Student: What surface of the target does this binder cover?

Tutor: A mostly helical face of a HEPN domain-containing protein from a Saprospiraceae bacterium, where a patch of valine, phenylalanine and leucine lies among polar and charged residues. The minibinder has three helices and 67 residues. None of these binders has been made or assayed; structures and outcomes are all predictions.

Student: Here is the target: MVNQNVQQLLAEGSDLVHFAEQELTRANEDVVTFLACNNIKRAINNYLSAYIESNGLNTPHNPTPDNLLRMCQSLDKKFANLDFHALSCSHEKGANNFCLEVEHVQECLDLAYMTRNLVIDKIKI

And the starting binder: SPTPLTKFVEDFRAAGPTSEKLQKFERAQMEIYAALEARGDLTLDELDELTVERMEKVREELLEEQQ

Each step alters the reference, the best binder so far. What comes of R13->Q in helix 1, with E31->T and Y33->T in helix 2?

Tutor: It ranks lower. Binder R13 forms a salt bridge with target E23, which glutamine replaces with a hydrogen bond. Threonine at binder position 33 still touches target F34 but loses tyrosine's hydrogen bond to target N38. Position 31 hardly meets the target, so the other substitutions are likelier causes.

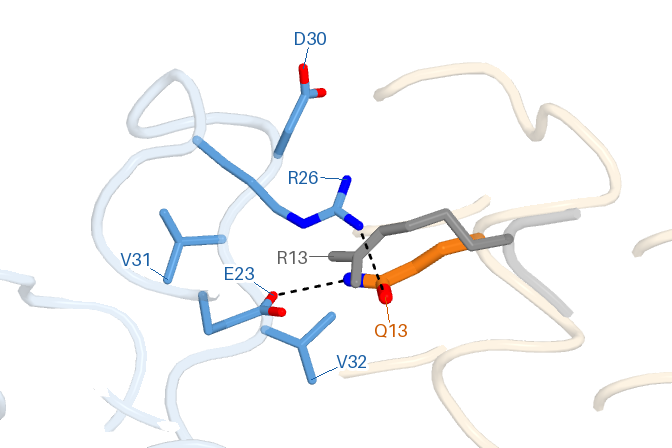
R13->Q near target E23, R26 and D30, with the old side chain gray, the new one orange and target residues blue. Dashes in these pictures mark polar contacts in a single prediction; the description keeps to bonds found in a majority of the models.

Student: And Q29->G in helix 2, with L42->M in the following loop?

Tutor: This ranks far higher and becomes the reference. Glycine gives up most of glutamine's contact with target F34, while position 42 has little contact either way. The binder shifts, bringing its Q23 against target E29 and its L44 against target K41, though some hydrogen bonds disappear. Removing a side chain may let helix 2 settle better, but neither substitution is tried alone.

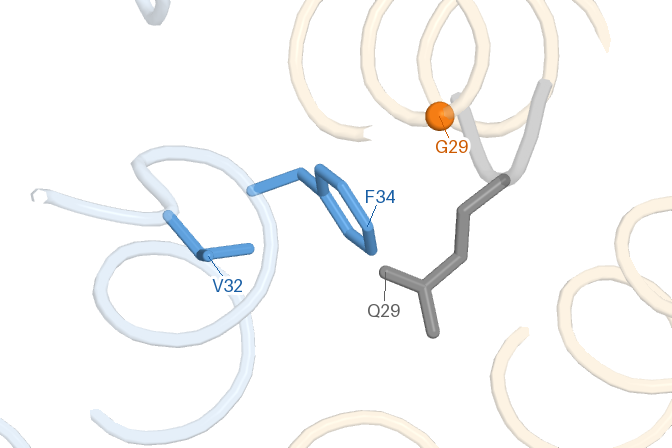
Q29->G beside target V32 and F34.

Student: What about L5->E and E10->D, both in helix 1?

Tutor: The pair ranks far lower. Binder L5 rests against target F34, L35 and N38. Glutamate keeps those neighbours and even hydrogen-bonds to N38, but burying a charge beside hydrophobic residues probably costs more than that bond repays. Position 10 makes no lasting contact with either side chain.

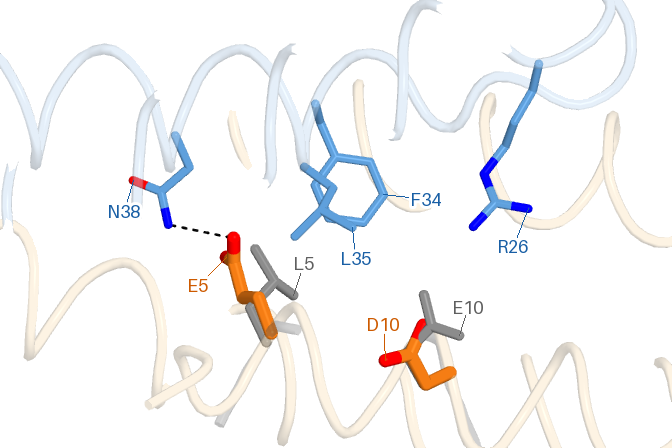
L5->E and E10->D with target R26, F34, L35 and N38.

Student: Suppose L5->N comes with F25->D in helix 2?

Tutor: That also ranks far lower. The binder cannot be placed reliably, so there are no new contacts to read. Both original side chains touch target F34, and making them polar plausibly removes the hydrophobic surface that seats the binder.

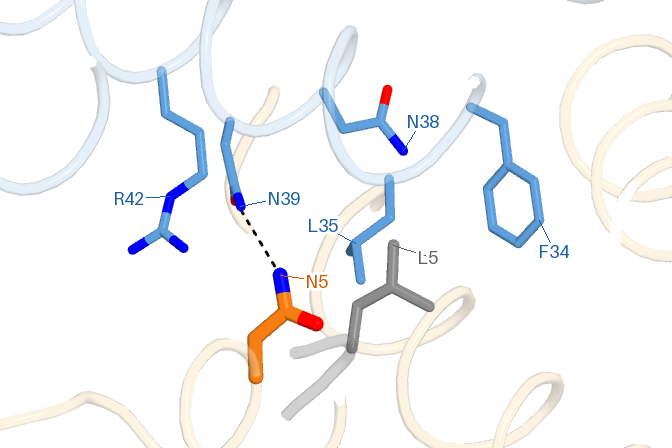
L5->N near target F34, L35 and N38.

Student: How does L5->M fare alongside E26->N and M30->A in helix 2?

Tutor: It ranks higher, and all three carry forward into the reference. Binder M5 keeps leucine's contacts with a more flexible hydrophobic chain. N26 preserves glutamate's hydrogen bonds to the side chain and backbone of target T33, without the charge. A30 touches target L100, where methionine lay against target F34 and H91. The gain can't be assigned to any one of them.

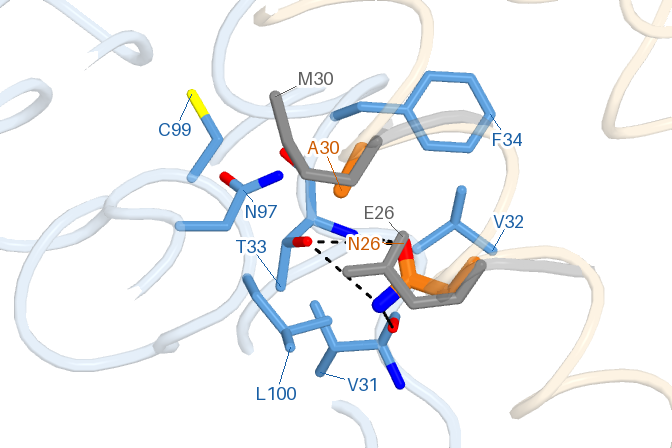
E26->N and M30->A with target V32, T33, F34 and L100.

Student: Next is T6->L in helix 1, E37->I in helix 2 and M42->Q in the loop.

Tutor: The ranking is about the same, so the reference stays. Binder L6 gains contact with target F19 and L35, while I37 gives up glutamate's salt bridge to target K41 and its hydrogen bonds to the backbone of target C89 and S90. These may offset each other. Q42 has no steady partner.

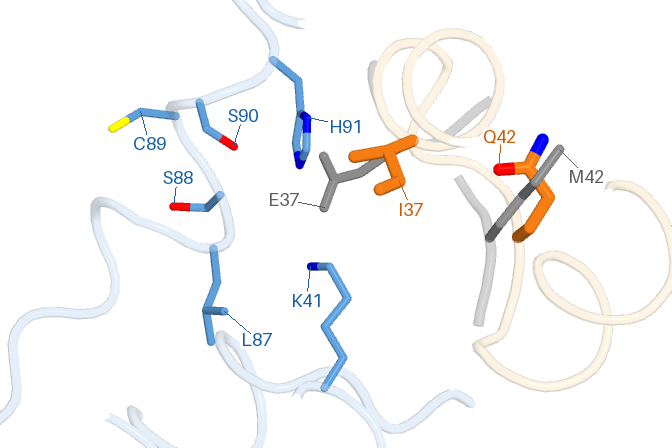
E37->I and M42->Q with target K41, C89 and S90.

Student: What of A30->Y and Y33->H, plus L44->A in helix 3?

Tutor: Together they rank lower. Binder Y30 makes new hydrogen bonds and packing around target T33, F34 and C99. However, H33 loses tyrosine's packing against target N38 and C89, and A44 largely abandons leucine's hold on target K41, R42 and N45. Shrinking those side chains may outweigh what the new tyrosine adds.

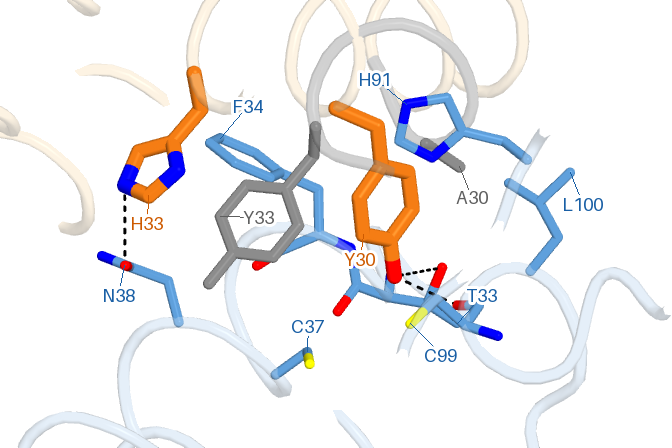
A30->Y and Y33->H among target T33, F34, N38 and C99.

Student: Then R13->L, with Q23->N and E37->P in helix 2?

Tutor: This step ranks lower too. Leucine cannot replace arginine's salt bridge to target E23 or its hydrogen bond to the target D30 backbone, and the shorter N23 only grazes target E29. Proline loses glutamate's contacts and may also distort the helix.

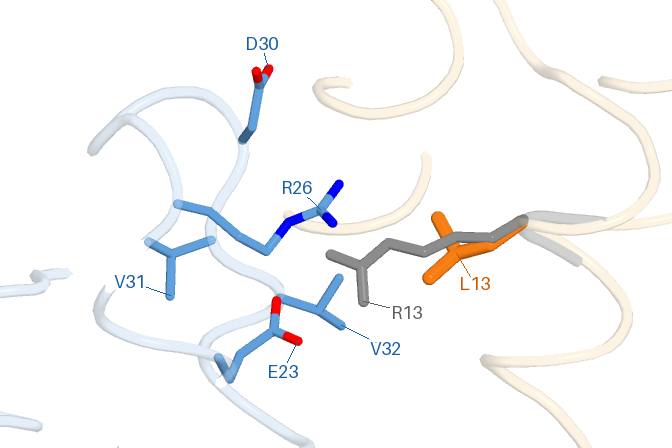
R13->L near target E23, R26 and D30.

Student: How about E37->Y, T43->S in the loop and D48->Y in helix 3?

Tutor: The result ranks lower than the reference. The tyrosines lie against target K41 and R42, where the binder's acids formed salt bridges, and D48's hydrogen bond to target N38 is gone. Serine scarcely reaches target N62, which threonine touched. Losing both charge pairs on this basic patch is a plausible cause.

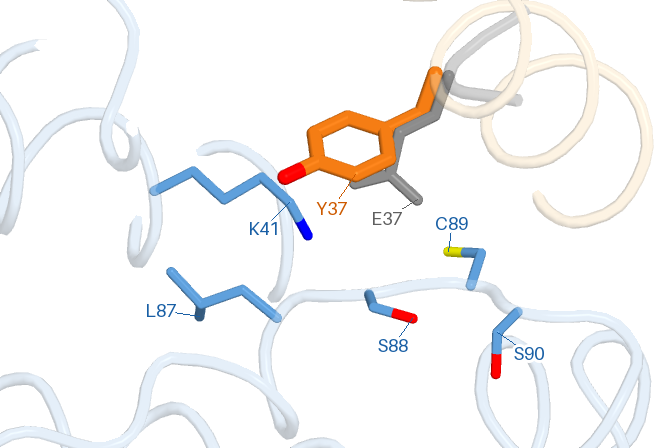
E37->Y beside target K41, C89 and S90.

Student: What happens with R13->W, F25->Y and Y33->Q?

Tutor: The design ranks far lower. Tryptophan lies against target Q22 and R26 without arginine's salt bridge. Binder Y25 meets target V32 instead of F34, and Q33 leaves target F34 and N38 for N96, F98 and L100. The whole binder moves, and its M5 also loses target F34, suggesting that the central packing is disrupted.

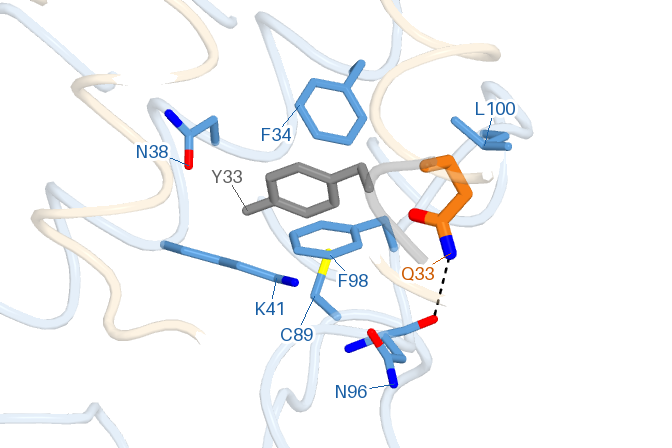
Y33->Q with target F34, N38, N96, F98 and L100.

Student: And Q23->L with E37->W?

Tutor: They rank about level with the reference, which is kept. Leucine loosens the contact with target E29. Tryptophan loses the salt bridge but lies against target K41, P65 and L87, and hydrogen-bonds to the L87 backbone. A broad ring can apparently stand in for the charge here.

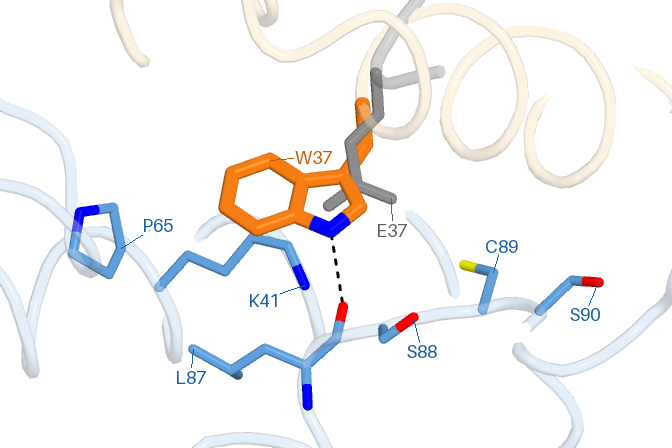
E37->W beside target K41, P65 and L87.

Student: Where do N26->L, its neighbour R27->Q, and D48->F land?

Tutor: Far lower in the ranking. Leucine touches target V31 and V32 but cannot make asparagine's hydrogen bonds to target T33. Phenylalanine rests on target N38, without aspartate's hydrogen bond there or its salt bridge to target R42. Position 27 stays marginal, so the lost polar interactions are the likelier explanation.

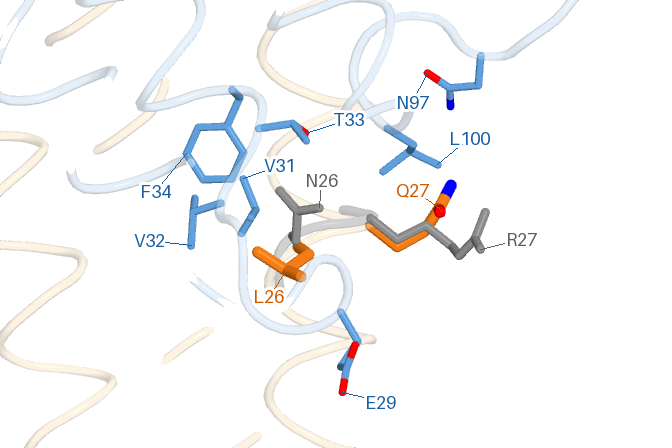
N26->L and R27->Q with target V31, V32, T33 and L100.

Student: What follows from V9->M in helix 1, E31->Y and D48->H?

Tutor: That combination ranks far lower. Binder M9 touches target V32 and L35 just as valine does, and position 31 stays off the interface. Histidine hydrogen-bonds to target R42, but the salt bridge and the bond to target N38 vanish. The missing negative charge may matter most, though methionine's bulk could contribute.

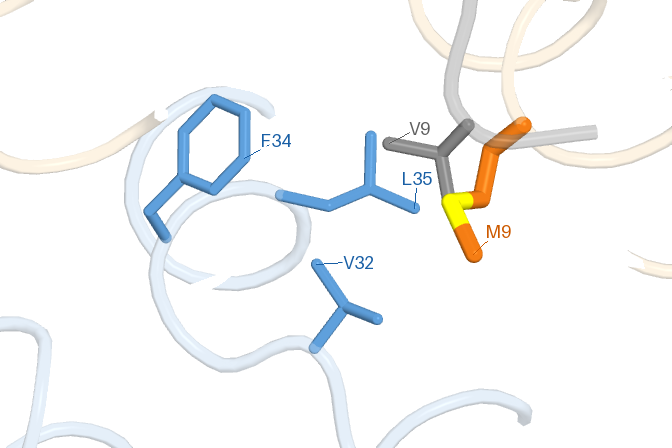
V9->M beside target V32, F34 and L35.

Student: Take N26->Y together with Y33->V.

Tutor: This one ranks far lower. Both new side chains touch target F34, yet binder position 26 loses its hydrogen bonds to target T33, and position 33 loses its bond to target N38 and its contact with C89. Hydrophobic contact alone seems a poor replacement.

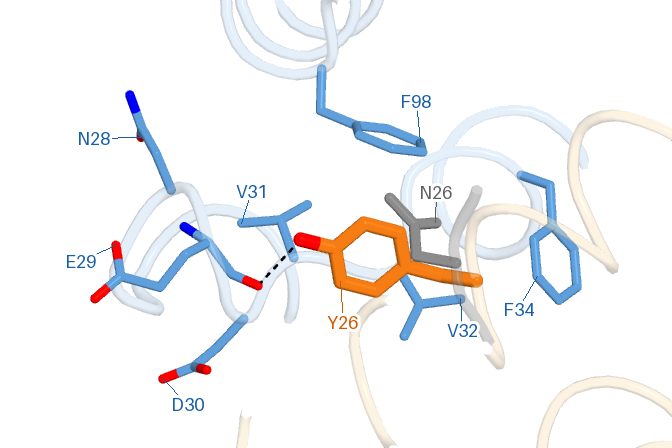
N26->Y near target V32 and F34.

Student: What about T3->H in the opening loop, with M5->F?

Tutor: The variant ranks lower. Histidine keeps threonine's contact with target R42 and adds a hydrogen bond, while phenylalanine keeps methionine's neighbours. Those contacts don't explain the drop. Binder Y33 and T51 both lose target F34, however, so the rigid ring may crowd that area.

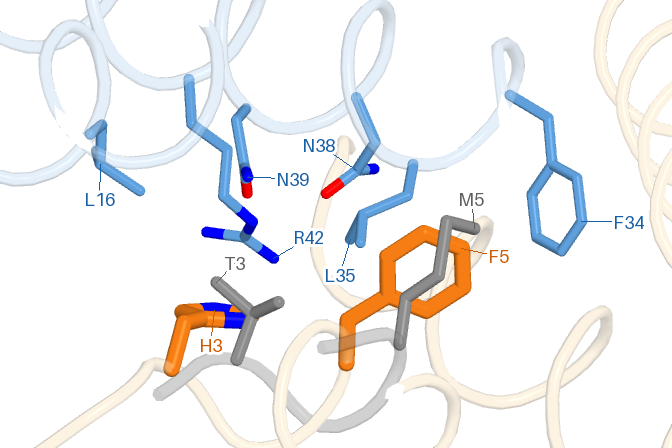
M5->F and T3->H with target F34, L35, N38 and R42.

Student: And R13->D and F25->N, with A38->Y in helix 2?

Tutor: They rank far lower, and no dependable bound arrangement is predicted. Judging from the reference, aspartate would face the acidic target E23 and D30, and asparagine would remove a ring from target F34. Binder A38 only brushes target S90, so tyrosine's effect there is unclear.

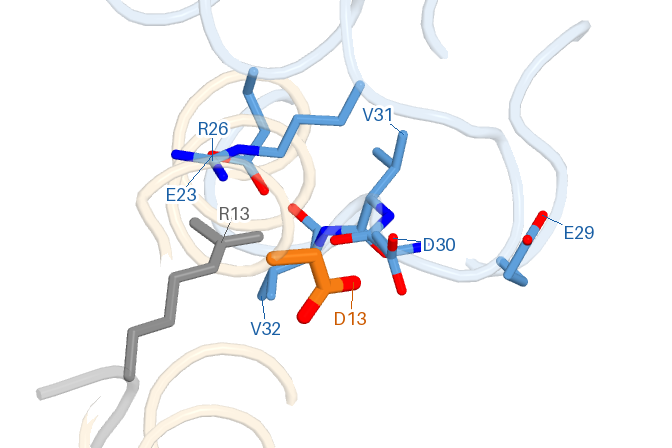
R13->D, laid onto the reference's pose, near target E23, R26 and D30.

Student: How do L22->M and Q23->E in helix 2 compare?

Tutor: The ranking hardly moves, and neither is kept. Methionine touches target D30 more lightly than leucine, while glutamate lies against target E29 as glutamine does. This edge of the interface appears tolerant.

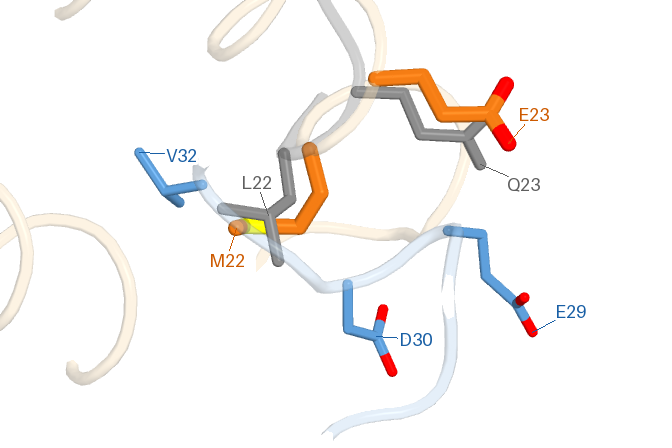
L22->M and Q23->E beside target E29, D30 and V32.

Student: What does R13->Q do with D45->V and D48->E in helix 3?

Tutor: It ranks roughly even, leaving the reference in place. Glutamine trades arginine's salt bridge for hydrogen bonds to target E23 and R26. Valine drops binder D45's salt bridge to target R42, but E48 keeps its own, though not the hydrogen bond to target N38. One acid there may suffice. Since R13->Q is tolerated here, Y33->T becomes the stronger suspect in the first step, although the backgrounds differ.

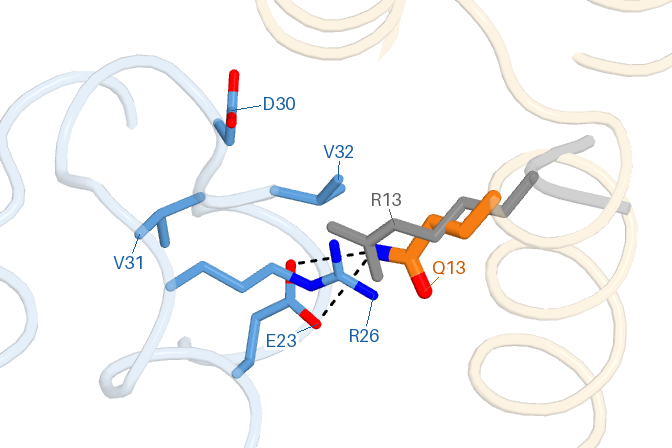
R13->Q with target E23, R26 and D30.

Student: Which design comes out best overall?

Tutor: The one carrying Q29->G and L42->M, followed by L5->M, E26->N and M30->A. It ranks far higher than the start, and its interface is predicted with confidence.

Its sequence is: SPTPMTKFVEDFRAAGPTSEKLQKFNRAGAEIYAALEARGDMTLDELDELTVERMEKVREELLEEQQ

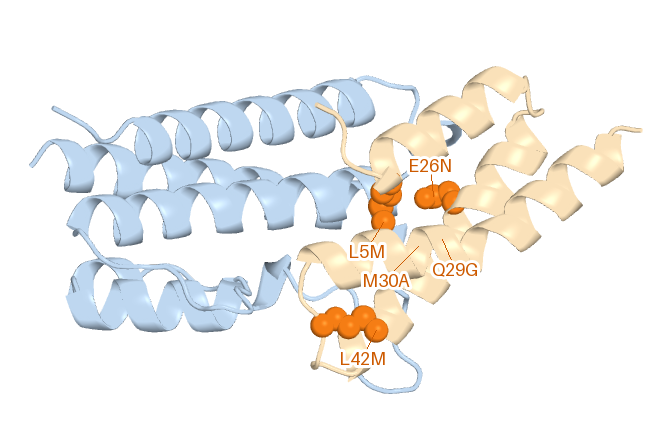
The final complex, with the target pale blue, the binder pale orange and side chains that differ from the start as orange spheres.

Student: So what does this target want from a binder?

Tutor: The predictions favor hydrophobic cover for target V32, F34 and L35, supplied by binder M5, V9 and F25. The best design also has small residues nearby, G29 and A30. Around that centre, they favor binder N26 hydrogen-bonding to target T33, binder Y33 spanning target F34 and N38, and an acid at binder position 48 paired with target R42. Binder position 13 suits arginine or glutamine, which can both bond to target E23, while positions 22, 23 and 37 allow more variety.

Because substitutions come in groups, each of these preferences is an inference. For predicted binding, avoid polar residues at binder positions 5 and 25, replacing Y33, hydrophobic residues at 26 and losing the charge at 48. Phenylalanine at 5 and proline at 37 also look unfavorable.